The binder covers a largely helical surface near the C-terminus of NrdR, a transcriptional repressor from Ehrlichia canis. Nonpolar side chains run along this surface, with a polar loop at one end and the tail of the chain at the other. No binder here has been made or assayed, so every structure and every effect on binding is a prediction.

Target sequence: MKCPFCNNINTQVKDSRAIEDDILIRRRRICLVCNSRFTTIEKLLLRSFMVIKKNGETEPFNKQKLLSSILIATKKRPVSHEGINVMVNNIFYELEGKKENAVPTDVIGKMVMDNLFKLDKVAYVRFASVYMNFKNINDFSNIIAKIINEQIL

Starting binder: GESEKEKFLKELAEDKAENGKKTIIAALRKAMNENFSEEMNEVAEEFIAILKEVKDGDEEGFNRLIELLEELIELAEKQKAEEEEEEEEEQQ

Folding the sequences together gives this model.
């Protein structure tokens, strides 16, 4: 790897350490020409997967789009930004661990709802109202009864 | 025949929907009798009134029910926070 200070390629790895739950490898390096030290991070590049929308169209999975939808649902709620990031990362890694090229939005939506139910019931309701697009009493009743029994009673 | 199967499935779905509403209303009525503030009772009564009349496809009705549920959850959280503050002050 080229030294960022003197541009010489004569550099050496001195230490390697797994970080962020073994997802990243941090490597400390030294330039053998100018003796500068620098750090690099190595990450696994996984194949992108597609999201199958309800209309049958596909698009690449966008982690930032998912994060944004969850942030809207949790607006003004006592949920930390770090907690939301952890949830999004866990959903992303679970979906990448599947060997499927495409994942229906219903699967992703259910995973988000299951996590939000544990974090904040108002955020769960907000997300569910958009995701489920409550148009029938049975879908509404199943979700709302659970919240009333567990949060209000 | 197929016509009778379709009729049976429709009636089953209608019965399930009414049972779902009754379950929700019963849970709210119990809570209103035991733990709800006057403000929470008012929100819960409006929720029940709308729930009784809502039908499949009534997007405005469902949106209103969601708003009332969010308000009810927030009121419950506020009441709990106020009770905790009062307990701390009494212990001082």
């Amino acid at each position: 790897m080229k030294c960022p200070f003197c541009n010489n390629i004569n550099t050496q790895v001195k230490d390697s350490r797994a970080i962020e739950d073994d997802i990243l490898i941090r490597r400390r390096r030294i330039c053998l020409v100018c003796n500068s030290r620098f750090t690099t991070i190595e990450k696994l590049l996984l194949r992108s997967f597609m999201v199958i929308k309800k209309n049958g169209e596909t698009e690449p999975f966008n982690k930032q789009k998912l994060l944004s939808s969850i942030l809207i649902a949790t607006k003004k709620r006592p949920v930390s930004h770090e907690g939301i990031n952890v949830m999004v990362n866990n959903i992303f890694y679970e979906l990448e661990g599947k060997k499927e090229n495409a994942v229906p939005t219903d699967v992703i939506g259910k995973m988000v709802m299951d996590n939000l139910f544990k974090l904040d019931k108002v955020a769960y309701v907000r997300f569910a109202s958009v995701y489920m697009n409550f148009k029938n009493i049975n879908d509404f009743s199943n979700i709302i009864a659970k919240i009333i029994n567990e949060q209000i009673l | 025949g197929e016509s009778e199967k379709e009729k049976f499935l429709k009636e089953l779905a209608e019965d399930k929907a009414e049972n779902g509403k009754k379950t929700i209303i019963a849970a709210l009525r119990k809570a209103m009798n035991e733990n709800f503030s006057e403000e929470m009772n008012e929100v819960a009564e409006e929720f029940i009134a709308i729930l009784k009349e809502v039908k499949d496809g009534d997007e405005e009705g469902f949106n209103r029910l969601i708003e009332l549920l969010e308000e009810l959850i927030e009121l419950a959280e506020k009441q709990k926070a106020e009770e905790e503050e009062e307990e701390e002050e009494e212990q001082q």

The starting binder, a 92-residue minibinder, makes contact mainly through its first and third helices. These meet the target's V122, V125, I137, F140, I144 and I148, while a binder loop lies against target K135 and N136. Each variant changes the binder and is compared with the working design, the best one so far.

The first variant, E59Y, leaves predicted affinity about the same. Binder E59, in helix 3, has no lasting contact with the target, and tyrosine only grazes target N133. The ring probably buries too little surface to matter, and the swap is not kept.

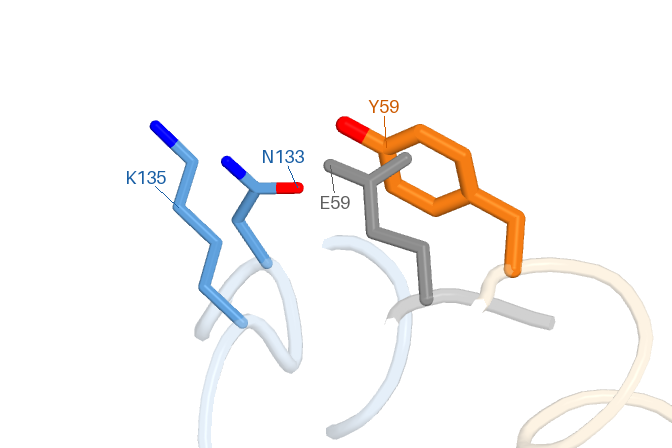
E59Y near target N133 and K135, with the old side chain in gray, the new one in orange and target residues in blue. In every panel, a dashed line is a polar contact in that particular model; the discussion ignores those that don't recur across predictions.

G20S is predicted to bind better. The glycine in helix 1 just brushes target S141, whereas serine hydrogen bonds to target N138. Meanwhile, binder A17 loses its backbone hydrogen bond to that asparagine, and binder F47 gains contact with target I144. With one hydrogen bond traded for another, the benefit may come partly from replacing a flexible glycine within a helix. G20S enters the working design.

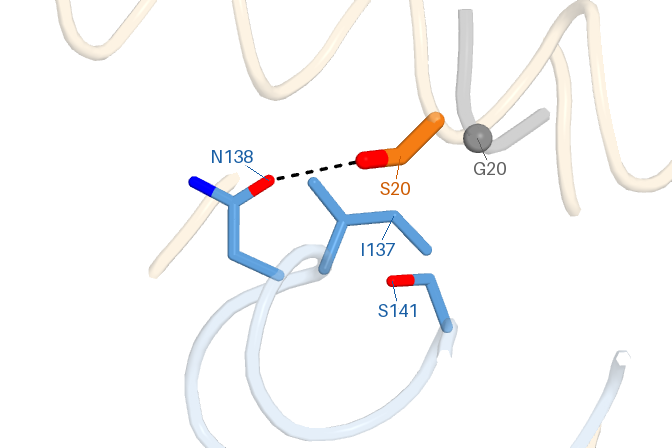
G20S with target I137, N138 and S141.

With I66F, the model finds the binder about as likely to bind as before. The isoleucine in helix 3 rests against target S129, F134 and F140. Phenylalanine holds on to S129 and F140 but exchanges F134 for V125. This looks like an even trade of nonpolar contacts, and isoleucine stays.

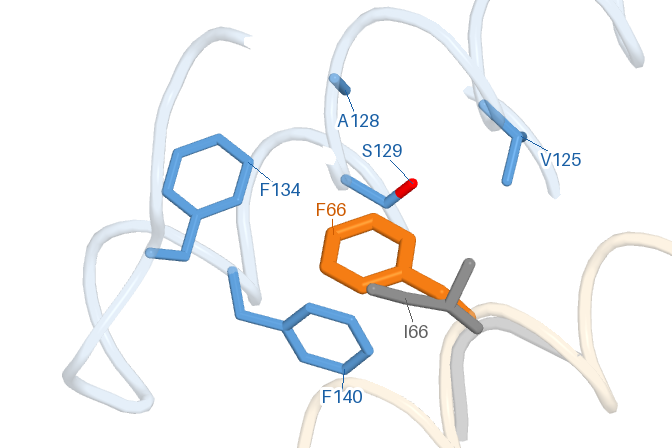
I66F among target V125, A128, S129, F134 and F140.

S20A+A76M is predicted to be harmless but no improvement. Alanine at 20 gives up the hydrogen bond to target N138 and only skims S141. In helix 3, methionine at 76 lies against target Q151, where alanine had faint contact with I152. The effects might cancel, or the serine's hydrogen bond may be worth little. Neither swap is kept.

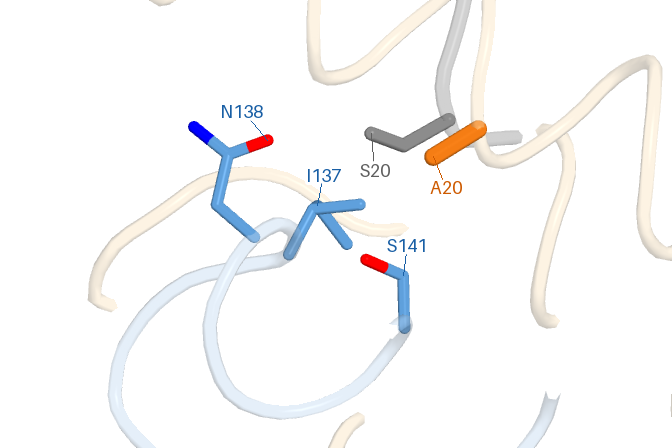
S20A beside target I137, N138 and S141.

F47R is predicted to destabilize the complex. From helix 2, the phenylalanine covers target F140 and I144, while arginine keeps only a glancing contact with I144. A charged group is costly to bury and probably makes a poor partner for this hydrophobic patch. The working design retains F47.

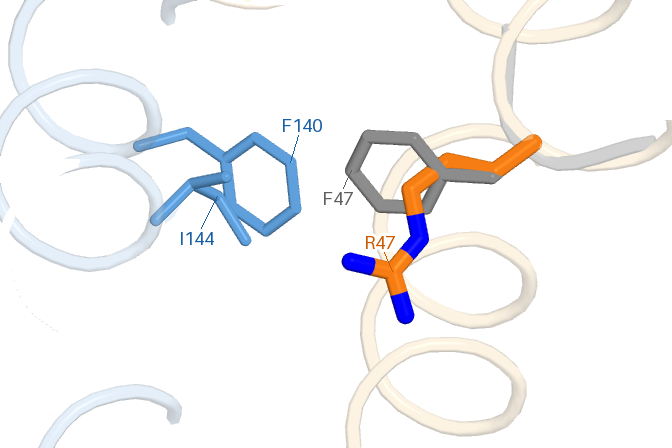
F47R facing target F140 and I144.

For E42A+E77D, predicted affinity is higher. Position 42, in helix 2, makes no sustained target contact with either side chain. Binder E77, in helix 3, forms a salt bridge with target R77 but also sits near the negative charge of target D120, and the shorter aspartate engages neither. Along the target's tail, binder F36 shifts from I152 to L153, and binder L72 and I73 pick up L153 and I152, respectively. Relief of repulsion or a better seated tail could explain the gain, but neither swap can be credited alone. Both are carried forward.

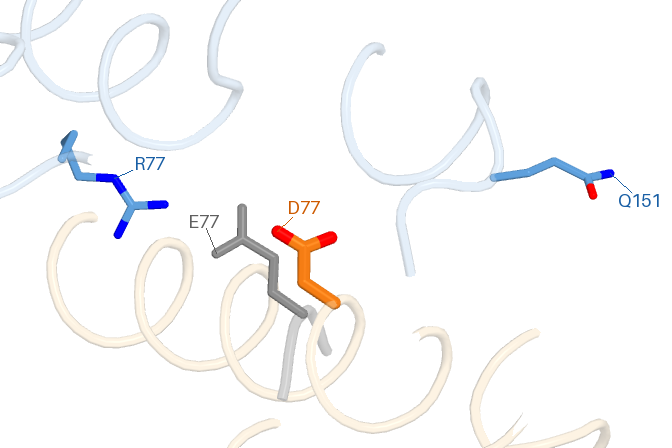
E77D with target R77 and Q151.

D56P+E70Q is predicted to bind worse. In the binder's loop, D56 lies against target N136 and hydrogen bonds to the backbone of I137, at the start of a helix. Proline cannot make that bond and only brushes target K135 and N136. In helix 3, glutamine at 70 stays on target V122 but loses the glutamate's salt bridge to R126. Either lost polar interaction could be responsible, and both swaps are dropped.

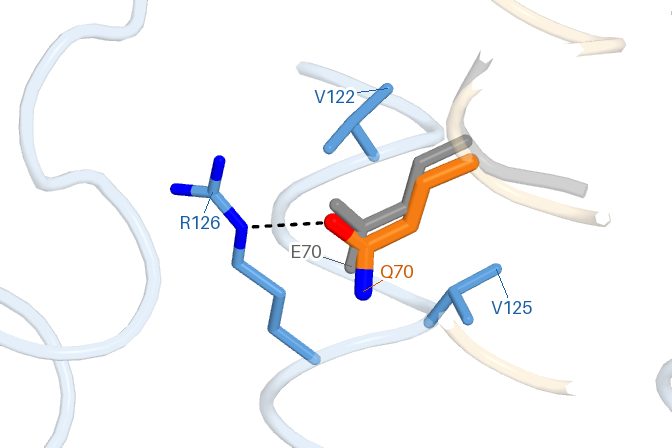
E70Q near target V122, V125 and R126.

L28Y+F62L makes the binder far less likely to bind, by the model. Tyrosine at 28, in helix 1, firms up a light contact with target I148. In helix 3, however, F62 spans target K135, N136, I137 and F140, and leucine retains only K135. Losing the broad aromatic face is a plausible cause, though the bulkier tyrosine may contribute. The pair is discarded.

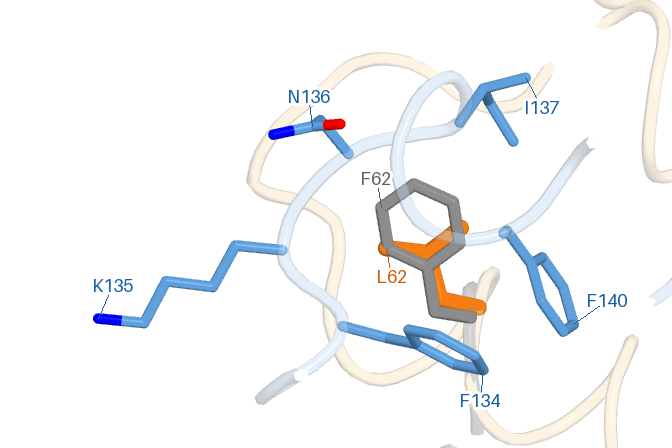
F62L with target F134, K135, N136, I137 and F140.

Predicted affinity is lower with I24Y+F36S. Tyrosine at 24, in helix 1, preserves the isoleucine's contacts with target S141 and I144 and adds a hydrogen bond to the S141 backbone. Yet binder K16 and S20 both lose target N138, which suggests that the larger ring displaces the helix. Serine at loop position 36 also gives up the phenylalanine's contact with target L153. The blame cannot be divided, and neither swap stays.

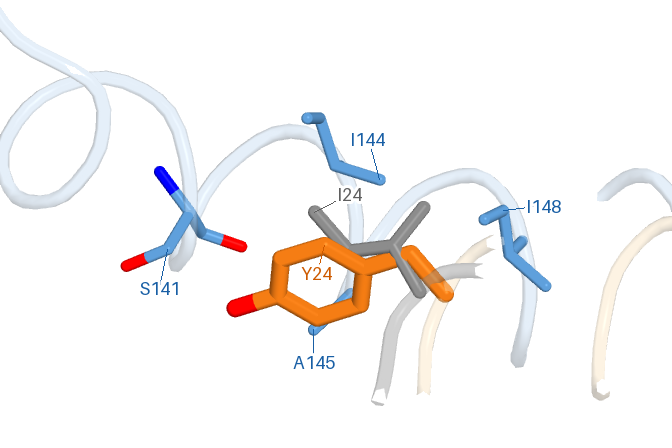
I24Y beside target S141, I144, A145 and I148.

A17F is predicted to be harmful. Alanine and phenylalanine both touch target I137 from helix 1, so the ring finds no new partner, while binder K21 and L51 lose their contacts with that isoleucine. The large side chain seems to crowd out its neighbours, and alanine remains.

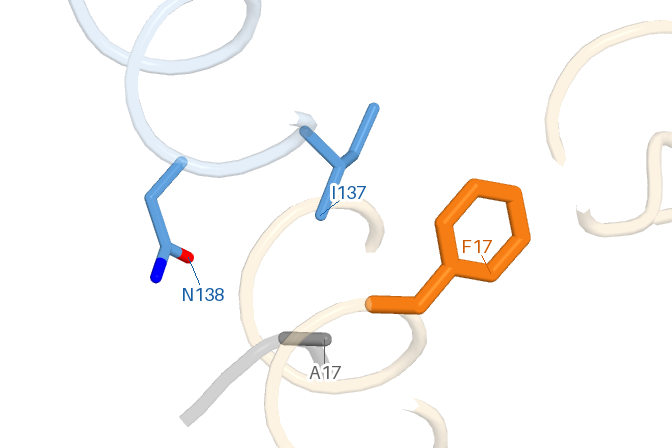
A17F next to target I137 and N138.

By the model, L65N is less likely to bind. Asparagine still touches target F140 from helix 3, as leucine does, so the local contacts alone do not explain the drop. A polar amide is probably a poorer match for the aromatic ring, and asparagine also tends to weaken helices. Leucine is retained.

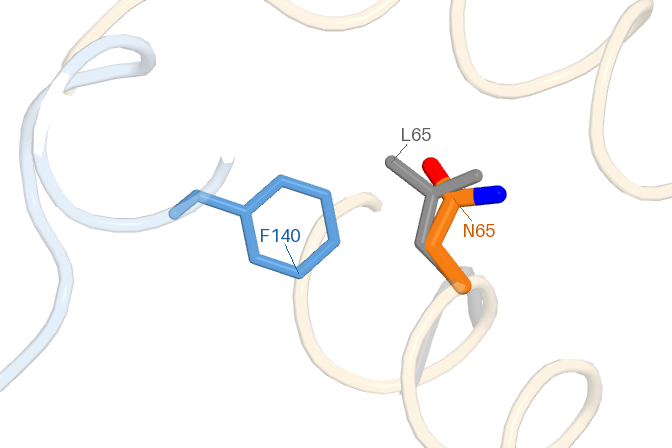
L65N against target F140.

F47S+F62V is predicted to destabilize the complex. Serine at 47 loses the contact with target I144, and valine at 62 keeps N136 and F140 but no longer reaches K135 or I137. Binder A17 and K21 also come away from I137. Removing both rings likely leaves the hydrophobic surface poorly covered, although their separate costs are unknown. The working design is unchanged.

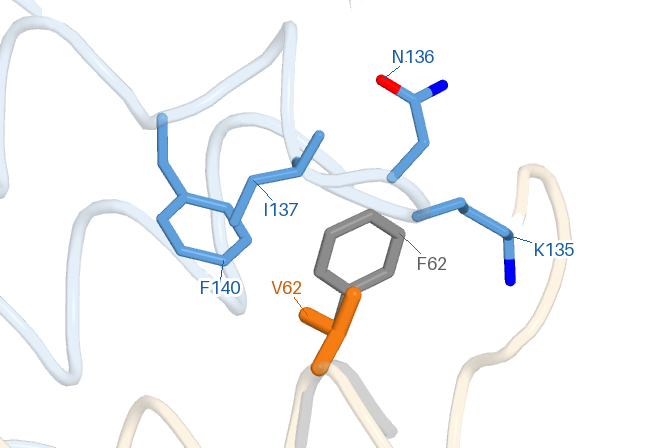
F62V with target K135, N136, I137 and F140.

I66T has little effect on predicted affinity. Threonine stays against target S129 and lets go of F140, while binder E70 gains contact with target V125. Together with I66F, this suggests that isoleucine contributes little here that other side chains cannot replace. The swap is not adopted.

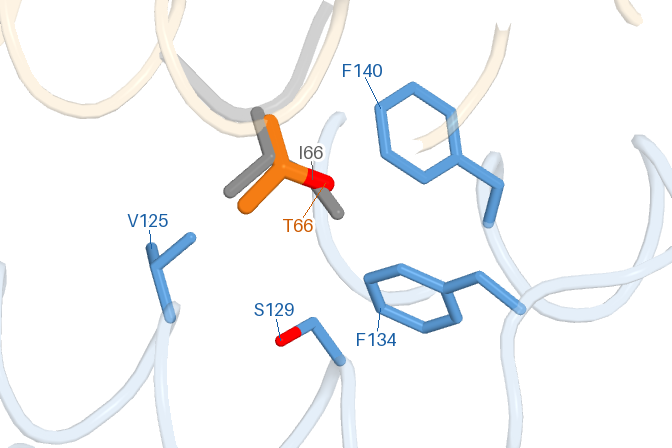
I66T among target V125, S129, F134 and F140.

The L65G variant is predicted to bind worse. Glycine leaves only a trace of the leucine's contact with target F140, and helix 1 shifts its contacts, with binder K16 and S20 losing target N138. Like asparagine, glycine is less hydrophobic and less suited to a helix than leucine, so either property could account for both results. L65 stays.

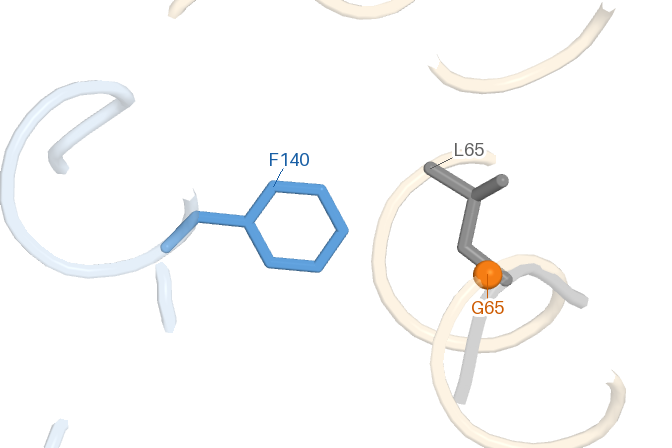
L65G facing target F140.

With I24F, predicted affinity is much lower. Phenylalanine keeps target I144 but moves from S141 to A145, and binder K16 loses target N138. Both aromatic residues tried at 24 disturb that K16 contact, which suggests that the space between the helices suits a more compact side chain. The working design keeps isoleucine.

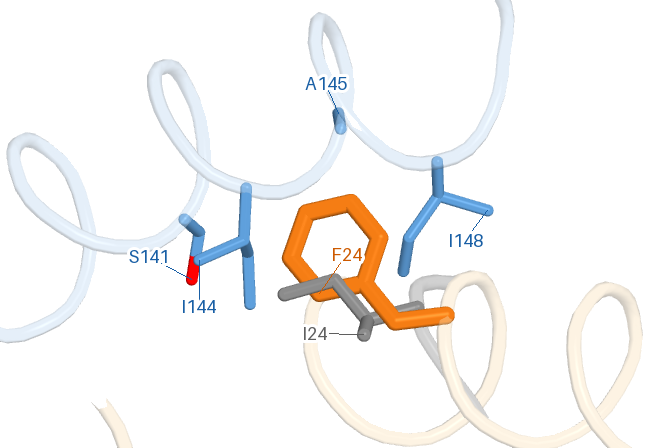
I24F near target S141, I144, A145 and I148.

D56Y is predicted to be harmful. Tyrosine leans on target K135, giving up the aspartate's contact with N136 and its hydrogen bond to the I137 backbone. Binder L65 and L69 also lose target F140 and I144, respectively. A small acidic side chain is well suited to the exposed backbone amides at the start of a helix, and neither tyrosine nor proline appears able to fill that role. Aspartate remains.

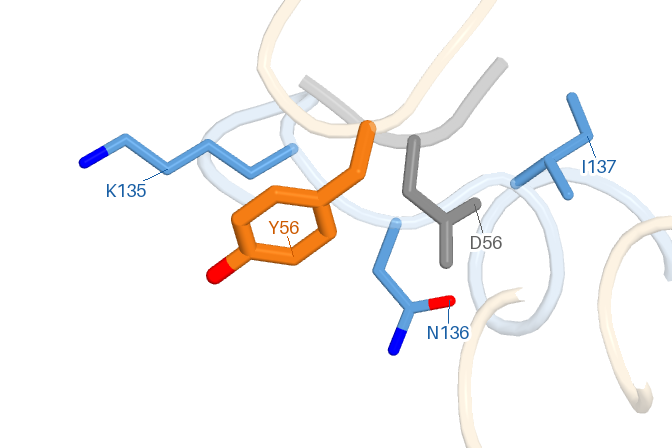
D56Y with target K135, N136 and I137.

I66Y is predicted to stabilize the complex. Tyrosine keeps the isoleucine's contacts with target S129 and F140, extends to A128 and I143, and hydrogen bonds to the backbone of F134. Binder N63 gains a hydrogen bond to target K135, although binder K16 and S20 lose N138. Phenylalanine brought no gain here in an earlier working design, and threonine offers a hydroxyl on a much shorter side chain. The advantage therefore seems to need both the ring and a hydroxyl at its tip. I66Y joins the working design.

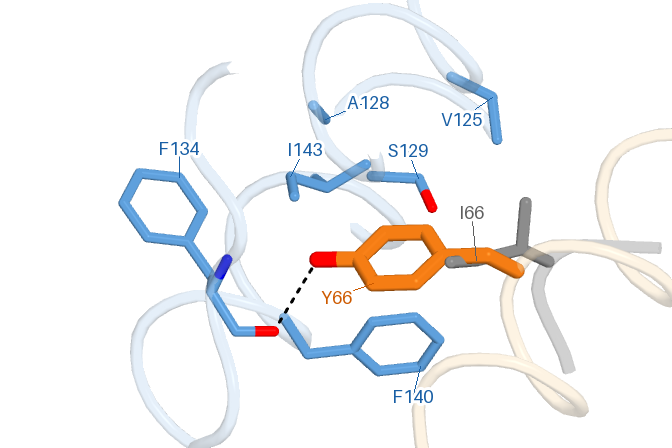
I66Y among target V125, A128, S129, F134, F140 and I143.

The best design overall carries G20S+E42A+I66Y+E77D. It is predicted to bind far better than the starting binder, and its interface is modelled with confidence.

Final binder: GESEKEKFLKELAEDKAENSKKTIIAALRKAMNENFSEEMNAVAEEFIAILKEVKDGDEEGFNRLYELLEELIELADKQKAEEEEEEEEEQQ

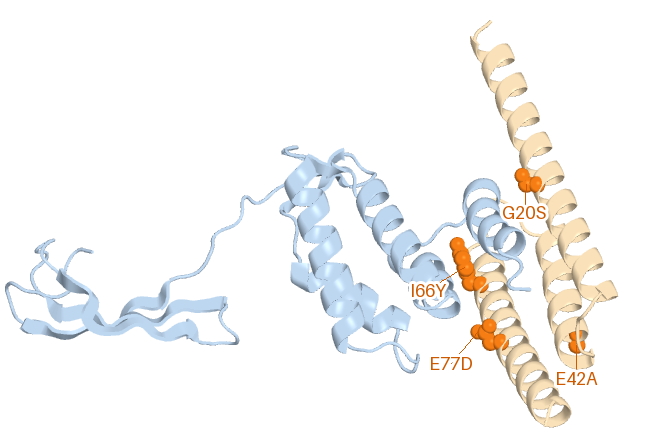
The whole final complex, with the target in pale blue, the binder in pale orange and the side chains that differ from the start as orange spheres.

The predictions favor a binder that covers the target's I137, F140 and I144 with closely fitting hydrophobic side chains. Binder F47 and L65 supply this cover, and F62 probably does too, though it was only changed alongside other positions. Position 66 tolerates several side chains but does best with tyrosine, which reaches the backbone of target F134. Helix 1 does better with compact residues: alanine at 17, isoleucine at 24, and serine or perhaps alanine in place of glycine at 20. The serine's hydrogen bond is absent from the final model, so it appears dispensable.

Around this core, the predictions favor aspartate at binder position 56, bonded to the backbone of target I137. Glutamate at 70, paired with target R126, is a reasonable choice on less direct evidence, while the salt bridge from binder position 77 seems expendable. The changes to avoid are aromatic rings at 17 and 24, charged or small polar residues at 47, asparagine or glycine at 65, and replacements at 56 that give up the backbone hydrogen bond.